# Remodelling a minibinder against a pseudouridine synthase

The starting design, an 85-residue minibinder, laid a strand between two strands of its target, a pseudouridine synthase from Thermodesulfobacteriota, and rested its helices against neighbouring loops and charged surfaces. All structures and effects on binding described here were inferred by computation, not observed.

Target sequence: HDPQGRPTVLDCLTAEMRRNRVYPVGRLDYFSEGLLLLTNDGELAQHLMHPRHHQPKIYDVLVRGTVPAAALATMRRGMTLAEGEHLRPVEVESRLQANGHTRLRMVLHQGVNRQIRRMCRDLGLTILRLKRIRLGPLGLGDLPVGECRFLSAAETAALLQAAEIRRS

Starting binder sequence: MRRRAYGLGPDGRNFILILYIRQGDDERLQRAYDATLDAMERAIRENFPPEERERLIALLDELSSRPPEEVFRASREFFARLRGR

Predicted complex (target, then binder):
């Protein structure tokens, strides 16, 4: 229960899920939306969060107006944030929408704090929406906001392999 | 690390789920929130030695997933302590 009325992860879970101590794997920034992995398996969570098993993350970013080619080039080349952090190159695809805003699809291979928000800040871009749509082999798909679902067998197998967890 | 059957919770059930979460959408609050986190990181990098800096940045990283009320309170406490130095 959040006195400010904002939904929490717990508000989105069934009683059975809560009873089984399901918790988030990793973090999603408070003002970002999208895919959050949950599990009651501590070993899986630990393996996925270890830097050696870092999973690429894909974001759908809506930016106000057009995005200059120079800004995209800077993202792709690797930029230094205002605070001094040197970023690895970011894979980015850009599509100008009919409404005049730009949709970016960005692939991140590192876990720098609020990386996309700080990149856009430093490039003079205004984020309208920041949505994580993939975590490694897992895609958000058609899942509605506020809802959760179990992984499919194929998704589970792909995730376990990506985490290098041996099966018995 | 615990030694229990892979993928099993306390009830013996394997729960691996994805959730579509959306917690905040207030643009003005988001700007204040981001500015607060940015100011804290700058202060950490400017006022602390490298080894302590790494620890504080890790804490800041965790803070970025927390509700605004918690972030703003943490910021006030952080800058009060820094000012007392």
């Amino acid at each position: 229960h959040d006195p400010q009325g904002r939904p929490t992860v717990l508000d989105c879970l069934t009683a059975e899920m809560r009873r089984n101590r399901v918790y988030p794997v990793g973090r999603l920034d408070y003002f970002s939306e999208g895919l959050l992995l949950l599990t009651n398996d501590g070993e899986l969570a630990q393996h996925l969060m270890h830097p050696r098993h870092h999973q690429p993350k894909i974001y759908d970013v809506l930016v106000r107006g057009t995005v200059p080619a120079a800004a995209l080039a800077t993202m792709r080349r690797g930029m230094t944030l205002a605070e001094g952090e040197h970023l690895r190159p970011v894979e980015v695809e850009s599509r100008l929408q009919a409404n005049g805003h730009t949709r970016l699809r960005m692939v991140l291979h590192q876990g720098v704090n609020r990386q996309i928000r700080r990149m856009c800040r430093d490039l003079g871009l205004t984020i309208l929406r920041l949505k994580r749509i993939r975590l490694g082999p897992l895609g958000l798909g058609d899942l509605p906001v506020g809802e959760c679902r179990f992984l499919s067998a194929a998704e589970t197998a792909a995730l376990l392999q990506a985490a290098e967890i041996r099966r018995s | 690390m615990r030694r229990r059957a892979y993928g099993l919770g306390p009830d013996g059930r394997n729960f691996i789920l994805i959730l579509y979460i959306r917690q905040g959408d207030d643009e003005r609050l988001q700007r204040a929130y981001d500015a607060t986190l940015d100011a804290m990181e700058r202060a950490i990098r400017e006022n602390f030695p490298p080894e302590e800096r790494e620890r504080l940045i890790a804490l800041l990283d965790e803070l970025s997933s927390r509700p605004p009320e918690e972030v703003f309170r943490a910021s006030r406490e952080f800058f009060a302590r820094l000012r007392g130095r």

Binder residues 15 to 21 made backbone hydrogen bonds with target Gly34 to Asn40 on one side and Gly146 to Leu151 on the other. The binder's helices surrounded target Tyr30 and Phe31 and presented acidic side chains to nearby arginines. Each new design was made from, and compared with, the best so far, called the template.

## The strand and its flanking loops

The first design carried I18F+R22H. Binder Ile18 had nestled against target Leu35, Leu143 and Arg149, and binder Arg22 against target Glu33 and Val145. The pair came out behind in the prediction and was dropped. The binder shifted, both new side chains only grazed the target, and backbone bonds to target Arg149 and Asn40 were lost. The ring may have been too bulky, although neither replacement was tested alone.

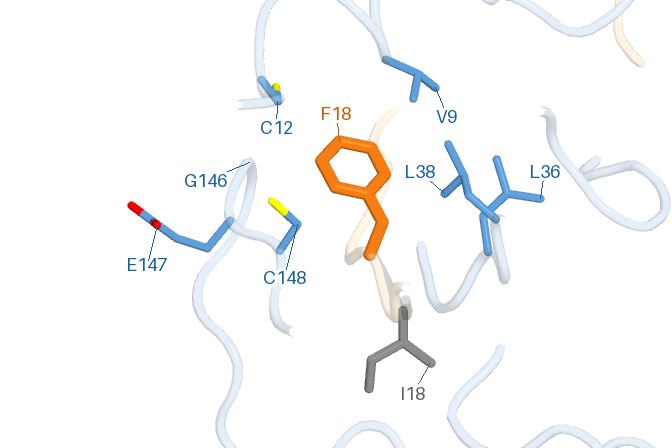
I18F near target Leu36, Leu38 and Cys148, with the old side chain gray, the new one orange and target residues blue. Throughout, dashed lines are the polar contacts of just the one model drawn; some don't hold up in repeat predictions, and the text doesn't count them.

In I16V+E69S, binder Ile16 had touched target Leu44 and Leu151, while binder Glu69 had only brushed target Gln4. The replacements were predicted to be harmless, and the template stayed. Valine kept the backbone bond to target Leu151 and exchanged target Leu44 for Leu37, apparently an even trade. The serine found no lasting partner.

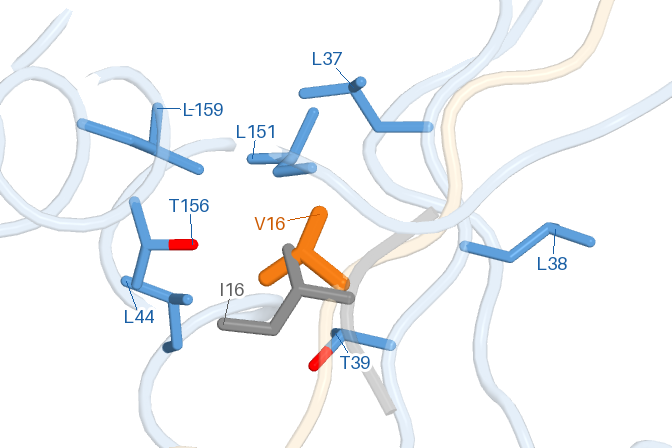
I16V among target Leu37, Leu44 and Leu151.

Next came M1I+L19F. Binder Met1 had no stable contact, whereas binder Leu19 lay against target Val9, Cys12, Leu38, Glu147 and Cys148. This design finished level in the prediction and was not kept. Phenylalanine retained those neighbours and added target Thr8 and Gly146, suggesting room for a ring but little benefit from one.

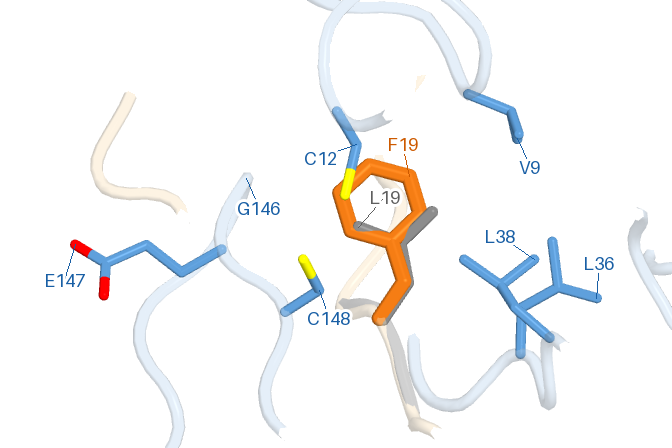
L19F beside target Val9, Cys12 and Leu38.

F15Q+I21L+L29E altered three hydrophobic residues. Binder Phe15 had covered a patch including target Met17, Asn20 and Phe150, binder Ile21 had met target Val9 and Leu36, and binder Leu29 had touched target Phe31. The design was a better predicted binder and became the template. Glutamine hydrogen-bonded to target Asn20, leucine reached target Leu28, and glutamate formed a salt bridge with target Arg6 while staying against the Phe31 ring. The added polar pairings plausibly helped, but the credit could not be divided.

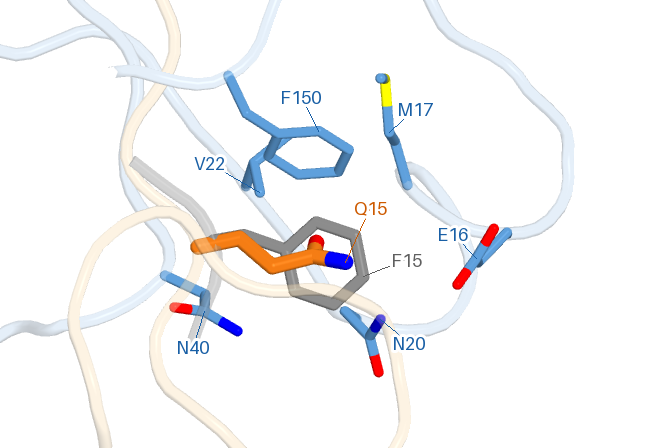
F15Q facing target Met17, Asn20 and Phe150.

Q15P+L21A+S64A followed. Binder Gln15 had bonded to target Asn20 and Asn40, binder Leu21 had touched target Leu28, and binder Ser64 had hydrogen-bonded to target Asp29 and Asn113. The combination was expected to reduce affinity greatly and was discarded. Proline, which has no amide hydrogen, lost the backbone pairing with target Asn40 as well as the bond to target Asn20. The alanines gave up the target Leu28 contact and the serine's hydroxyl bonds. These losses probably added up.

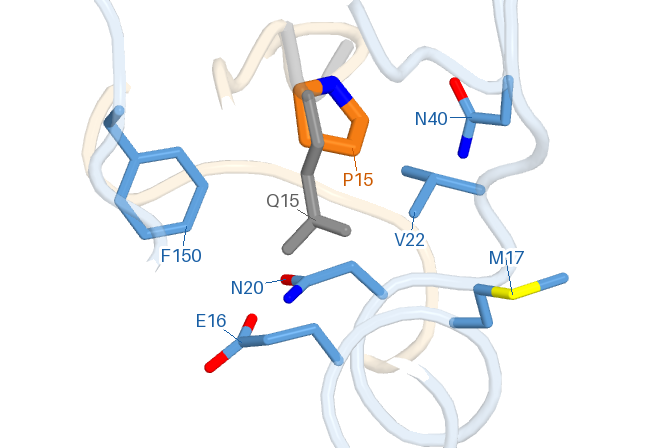
Q15P near target Asn20, Val22 and Asn40.

## Around the target's aromatic loop

In Q30M+Y33H, binder Gln30 had leaned on target Phe31 and Arg117, and binder Tyr33 on target Tyr30 and Phe31. The design came out ahead in the prediction, and both replacements were carried forward. Methionine lay against target Phe31 and Leu128, while histidine kept only the Phe31 contact. A flexible, nonpolar side chain may have suited this hydrophobic patch better than an amide, though its effect was not isolated.

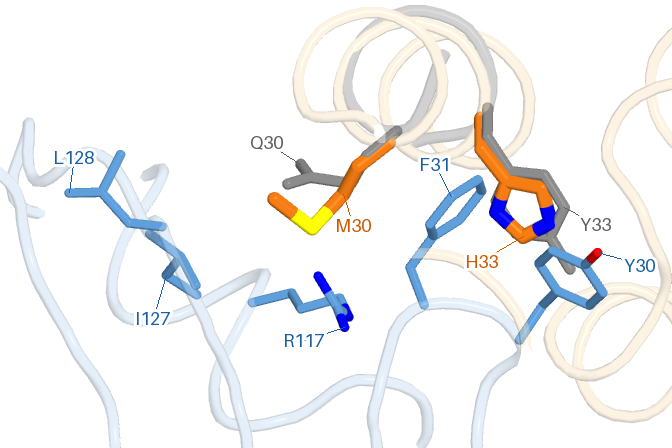
Q30M+Y33H around target Tyr30, Phe31 and Leu128.

N14F+Q23R+S65A replaced binder residues that had touched target Asp41, Tyr30 and Arg27, respectively. Predicted binding hardly moved, so the template stood. Arginine added hydrogen bonds to the backbone of target Leu28 and Asp29, while phenylalanine and alanine made only glancing contact. These changes may have cancelled or simply mattered little.

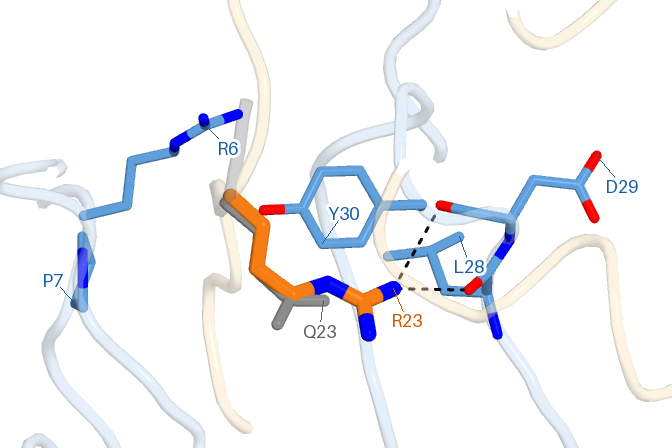
Q23R beside target Leu28, Asp29 and Tyr30.

In E29R+L37D, binder Glu29 had paired with target Arg6 and touched target Phe31, and binder Leu37 had rested against target Arg114. This design was a far poorer predicted binder and was set aside. It could not be placed reliably on the target, so its contacts were unknown. Repulsion from target Arg6 was one possible cause, and the cost of partly burying an aspartate was another.

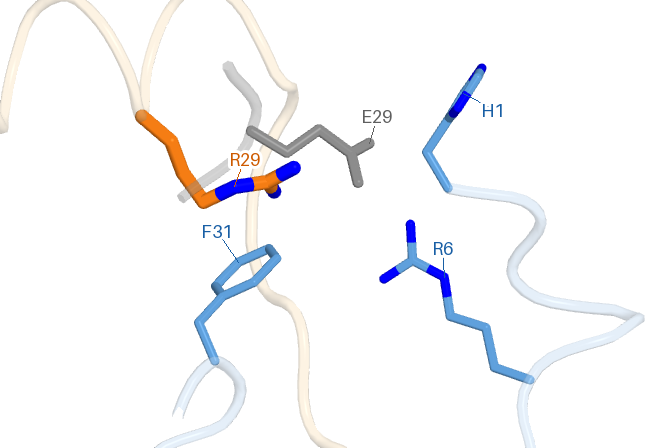
E29R laid onto the template's pose, near target His1, Arg6 and Phe31.

## Strand pockets and the charged helical face

L17I+I18H+S65R changed both regions. Binder Leu17 had occupied a patch including target Met17, Leu38 and Phe150, binder Ile18 had adjoined target Leu35 and Leu143, and binder Ser65 had touched target Arg27. The set was predicted to be harmful and was not adopted. Isoleucine kept most of the leucine's neighbours, and histidine gained hydrogen bonds to target Gly139 and Arg149. However, the new arginine approached target Arg27, which lost its salt bridge with binder Asp61. Charge repulsion, or a polar ring among leucines, may have outweighed the added bonds.

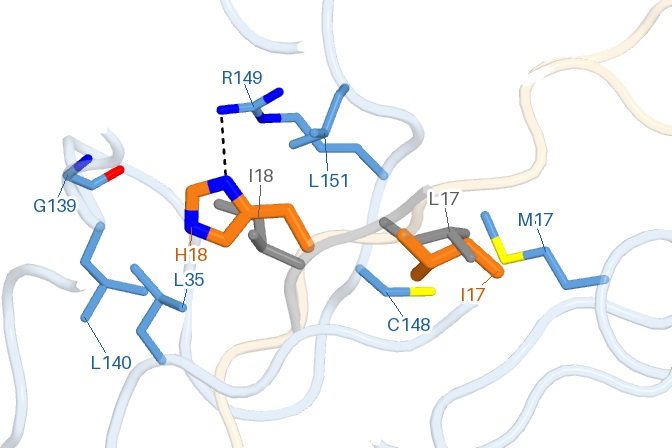
L17I+I18H among target Met17, Leu35, Gly139 and Arg149.

Before G24A+L37Y+E69L, binder Gly24 had skimmed target Arg6, Tyr30 and Phe31, binder Leu37 had met target Arg114, and binder Glu69 had no regular partner. The design came out behind in the prediction, leaving the template in place. Alanine settled against the two target rings, tyrosine stayed on target Arg114, and the new leucine remained free. Salt bridges to target Arg114 and Arg121 passed from binder Asp38 to Glu41, so a disturbed charge network may have contributed.

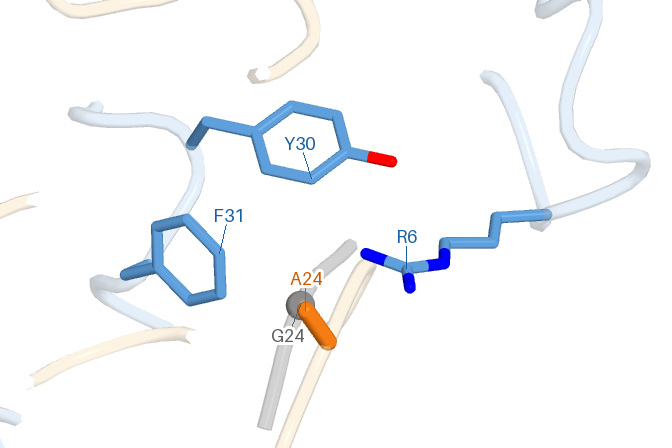
G24A near target Arg6, Tyr30 and Phe31.

In L21Q+L37F+E41R, binder Leu21 had contacted target Val9 and Leu28, binder Leu37 had lain on target Arg114, and binder Glu41 had paired with target Arg118 close to target Glu83 and Glu85. No clear change in affinity was expected, and the template was retained. Glutamine kept only the backbone bond to target Gly34, while phenylalanine preserved the target Arg114 contact. Arginine lost the salt bridge but hydrogen-bonded to target Asn113. Amid such mixed charges, the reversal probably exchanged one repulsion for another.

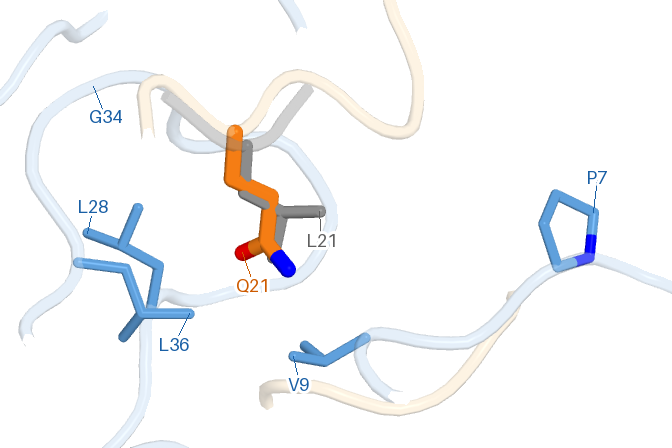
L21Q beside target Val9, Leu28 and Gly34.

Q23R+S65A was then tried without N14F, replacing the binder's neighbours of target Tyr30 and Arg27. It was predicted to be harmless but was not kept. Arginine again bonded to the backbone of target Leu28 and Asp29, and alanine scarcely reached the target. The earlier phenylalanine therefore seemed not to have masked a gain.

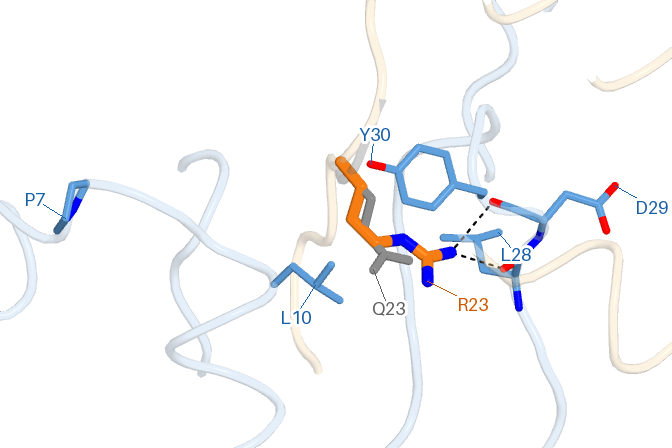
Q23R with target Pro7, Leu28, Asp29 and Tyr30.

## Side chains along the strand

In L19F+R31Q+E69I, binder Leu19 had filled the site by target Val9 and Cys12, binder Arg31 had bonded to the backbone of target Ile127, and binder Glu69 had been free. The prediction placed this design level with the template, which stayed. Phenylalanine exchanged target Val9 for Gly146, glutamine lost the hydrogen bond, and isoleucine found no partner. Again, binder position 19 appeared to accept either hydrophobic shape.

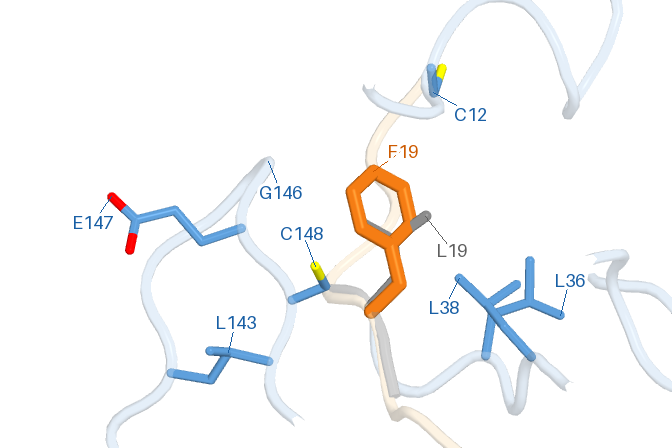
L19F among target Cys12, Leu38 and Gly146.

N14Y+I16Y+L17V came next. Binder Asn14 had touched target Asp41, binder Ile16 had met target Leu44 and Leu151, and binder Leu17 had reached target Val22 and Arg149, among others. Expected affinity was about the same, and nothing was carried forward. Binder Tyr14 added target Arg167 and binder Tyr16 hydrogen-bonded to target Asp41, but the shorter valine lost target Val22 and Arg149, perhaps offsetting those gains.

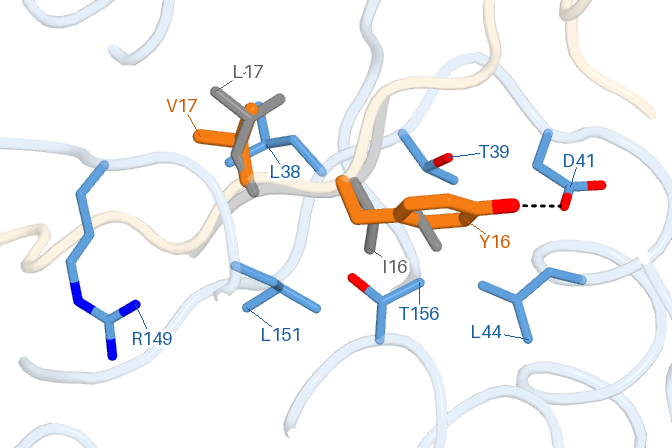
I16Y+L17V near target Leu38, Asp41, Leu44 and Leu151.

I16L+Q23R revisited binder Ile16, beside target Leu44 and Leu151, and binder Gln23, beside target Tyr30. The result was a comparable predicted binder that did not displace the template. Leucine added target Thr156, and arginine repeated its backbone bonds. Both sites were presumably already served well enough.

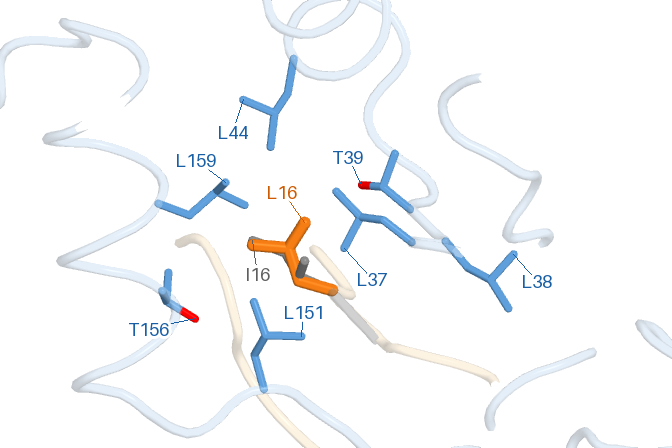
I16L beside target Leu44, Leu151 and Thr156.

In R4K+Y20D+S65A, binder Arg4 had lacked a stable partner and binder Ser65 had touched target Arg27. Binder Tyr20 had hydrogen-bonded to target Glu33 and Lys131 and lain along target Leu140 and Leu143 to Val145. The design came out even in the prediction and was not adopted. Lysine remained free, and alanine made only faint contact. Aspartate kept the backbone bonds to target Gly146 and Glu147 and formed a salt bridge with target Lys131, which may have compensated for losing the ring.

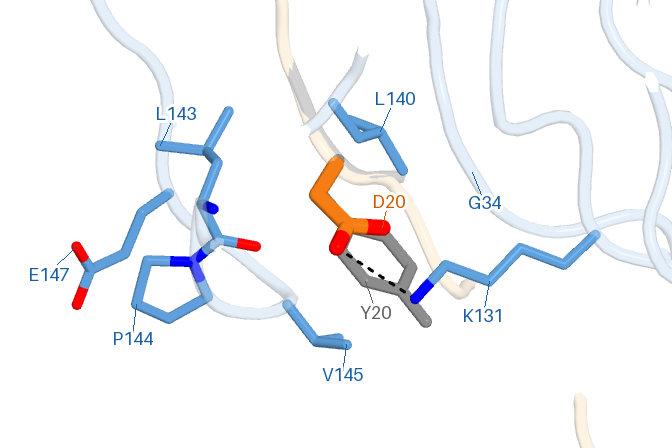
Y20D facing target Lys131, Leu143 and Val145.

## The whole interface

The best design carried F15Q+I21L+L29E+Q30M+Y33H. It was a far better predicted binder than the starting design, with a confidently modelled interface.

Final binder sequence: MRRRAYGLGPDGRNQILILYLRQGDDEREMRAHDATLDAMERAIRENFPPEERERLIALLDELSSRPPEEVFRASREFFARLRGR

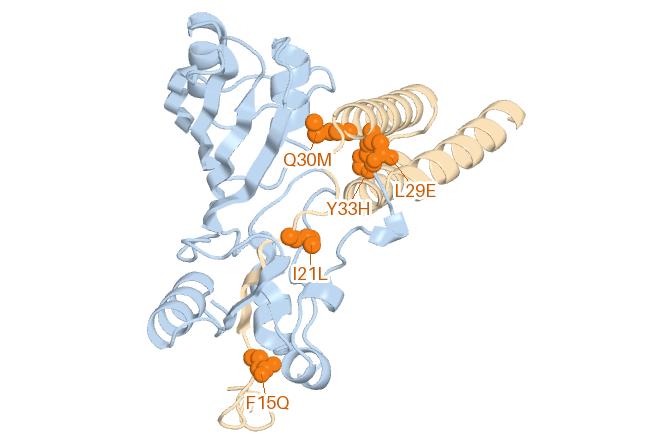
The final complex, with the target pale blue, the binder pale orange and side chains that differ from the start as orange spheres.

The predictions favored a binder with intact backbone pairing from positions 15 to 21 and a hydrophobic centre to its strand. Binder position 18 did best as isoleucine, whereas 16 accepted valine, leucine or tyrosine, 19 accepted phenylalanine, and 20 accepted an aspartate facing target Lys131.

Around that strand, they favored binder Gln15, Leu21 and Glu29 as a group, supplying polar partners for target Asn20 and Arg6, and binder Met30 and His33 as a pair against target Phe31. The best design also kept the hydroxyl of binder Ser64, a nonpolar residue at 37, and binder Asp34, Asp38 and Asp61 opposite target arginines.

Combinations placing proline at binder position 15, a ring at 18, arginine at 29 or 65, or aspartate or tyrosine at 37 were disfavored, although none of these replacements was tested alone. Extra hydrogen bonds were not in themselves enough to improve predicted binding.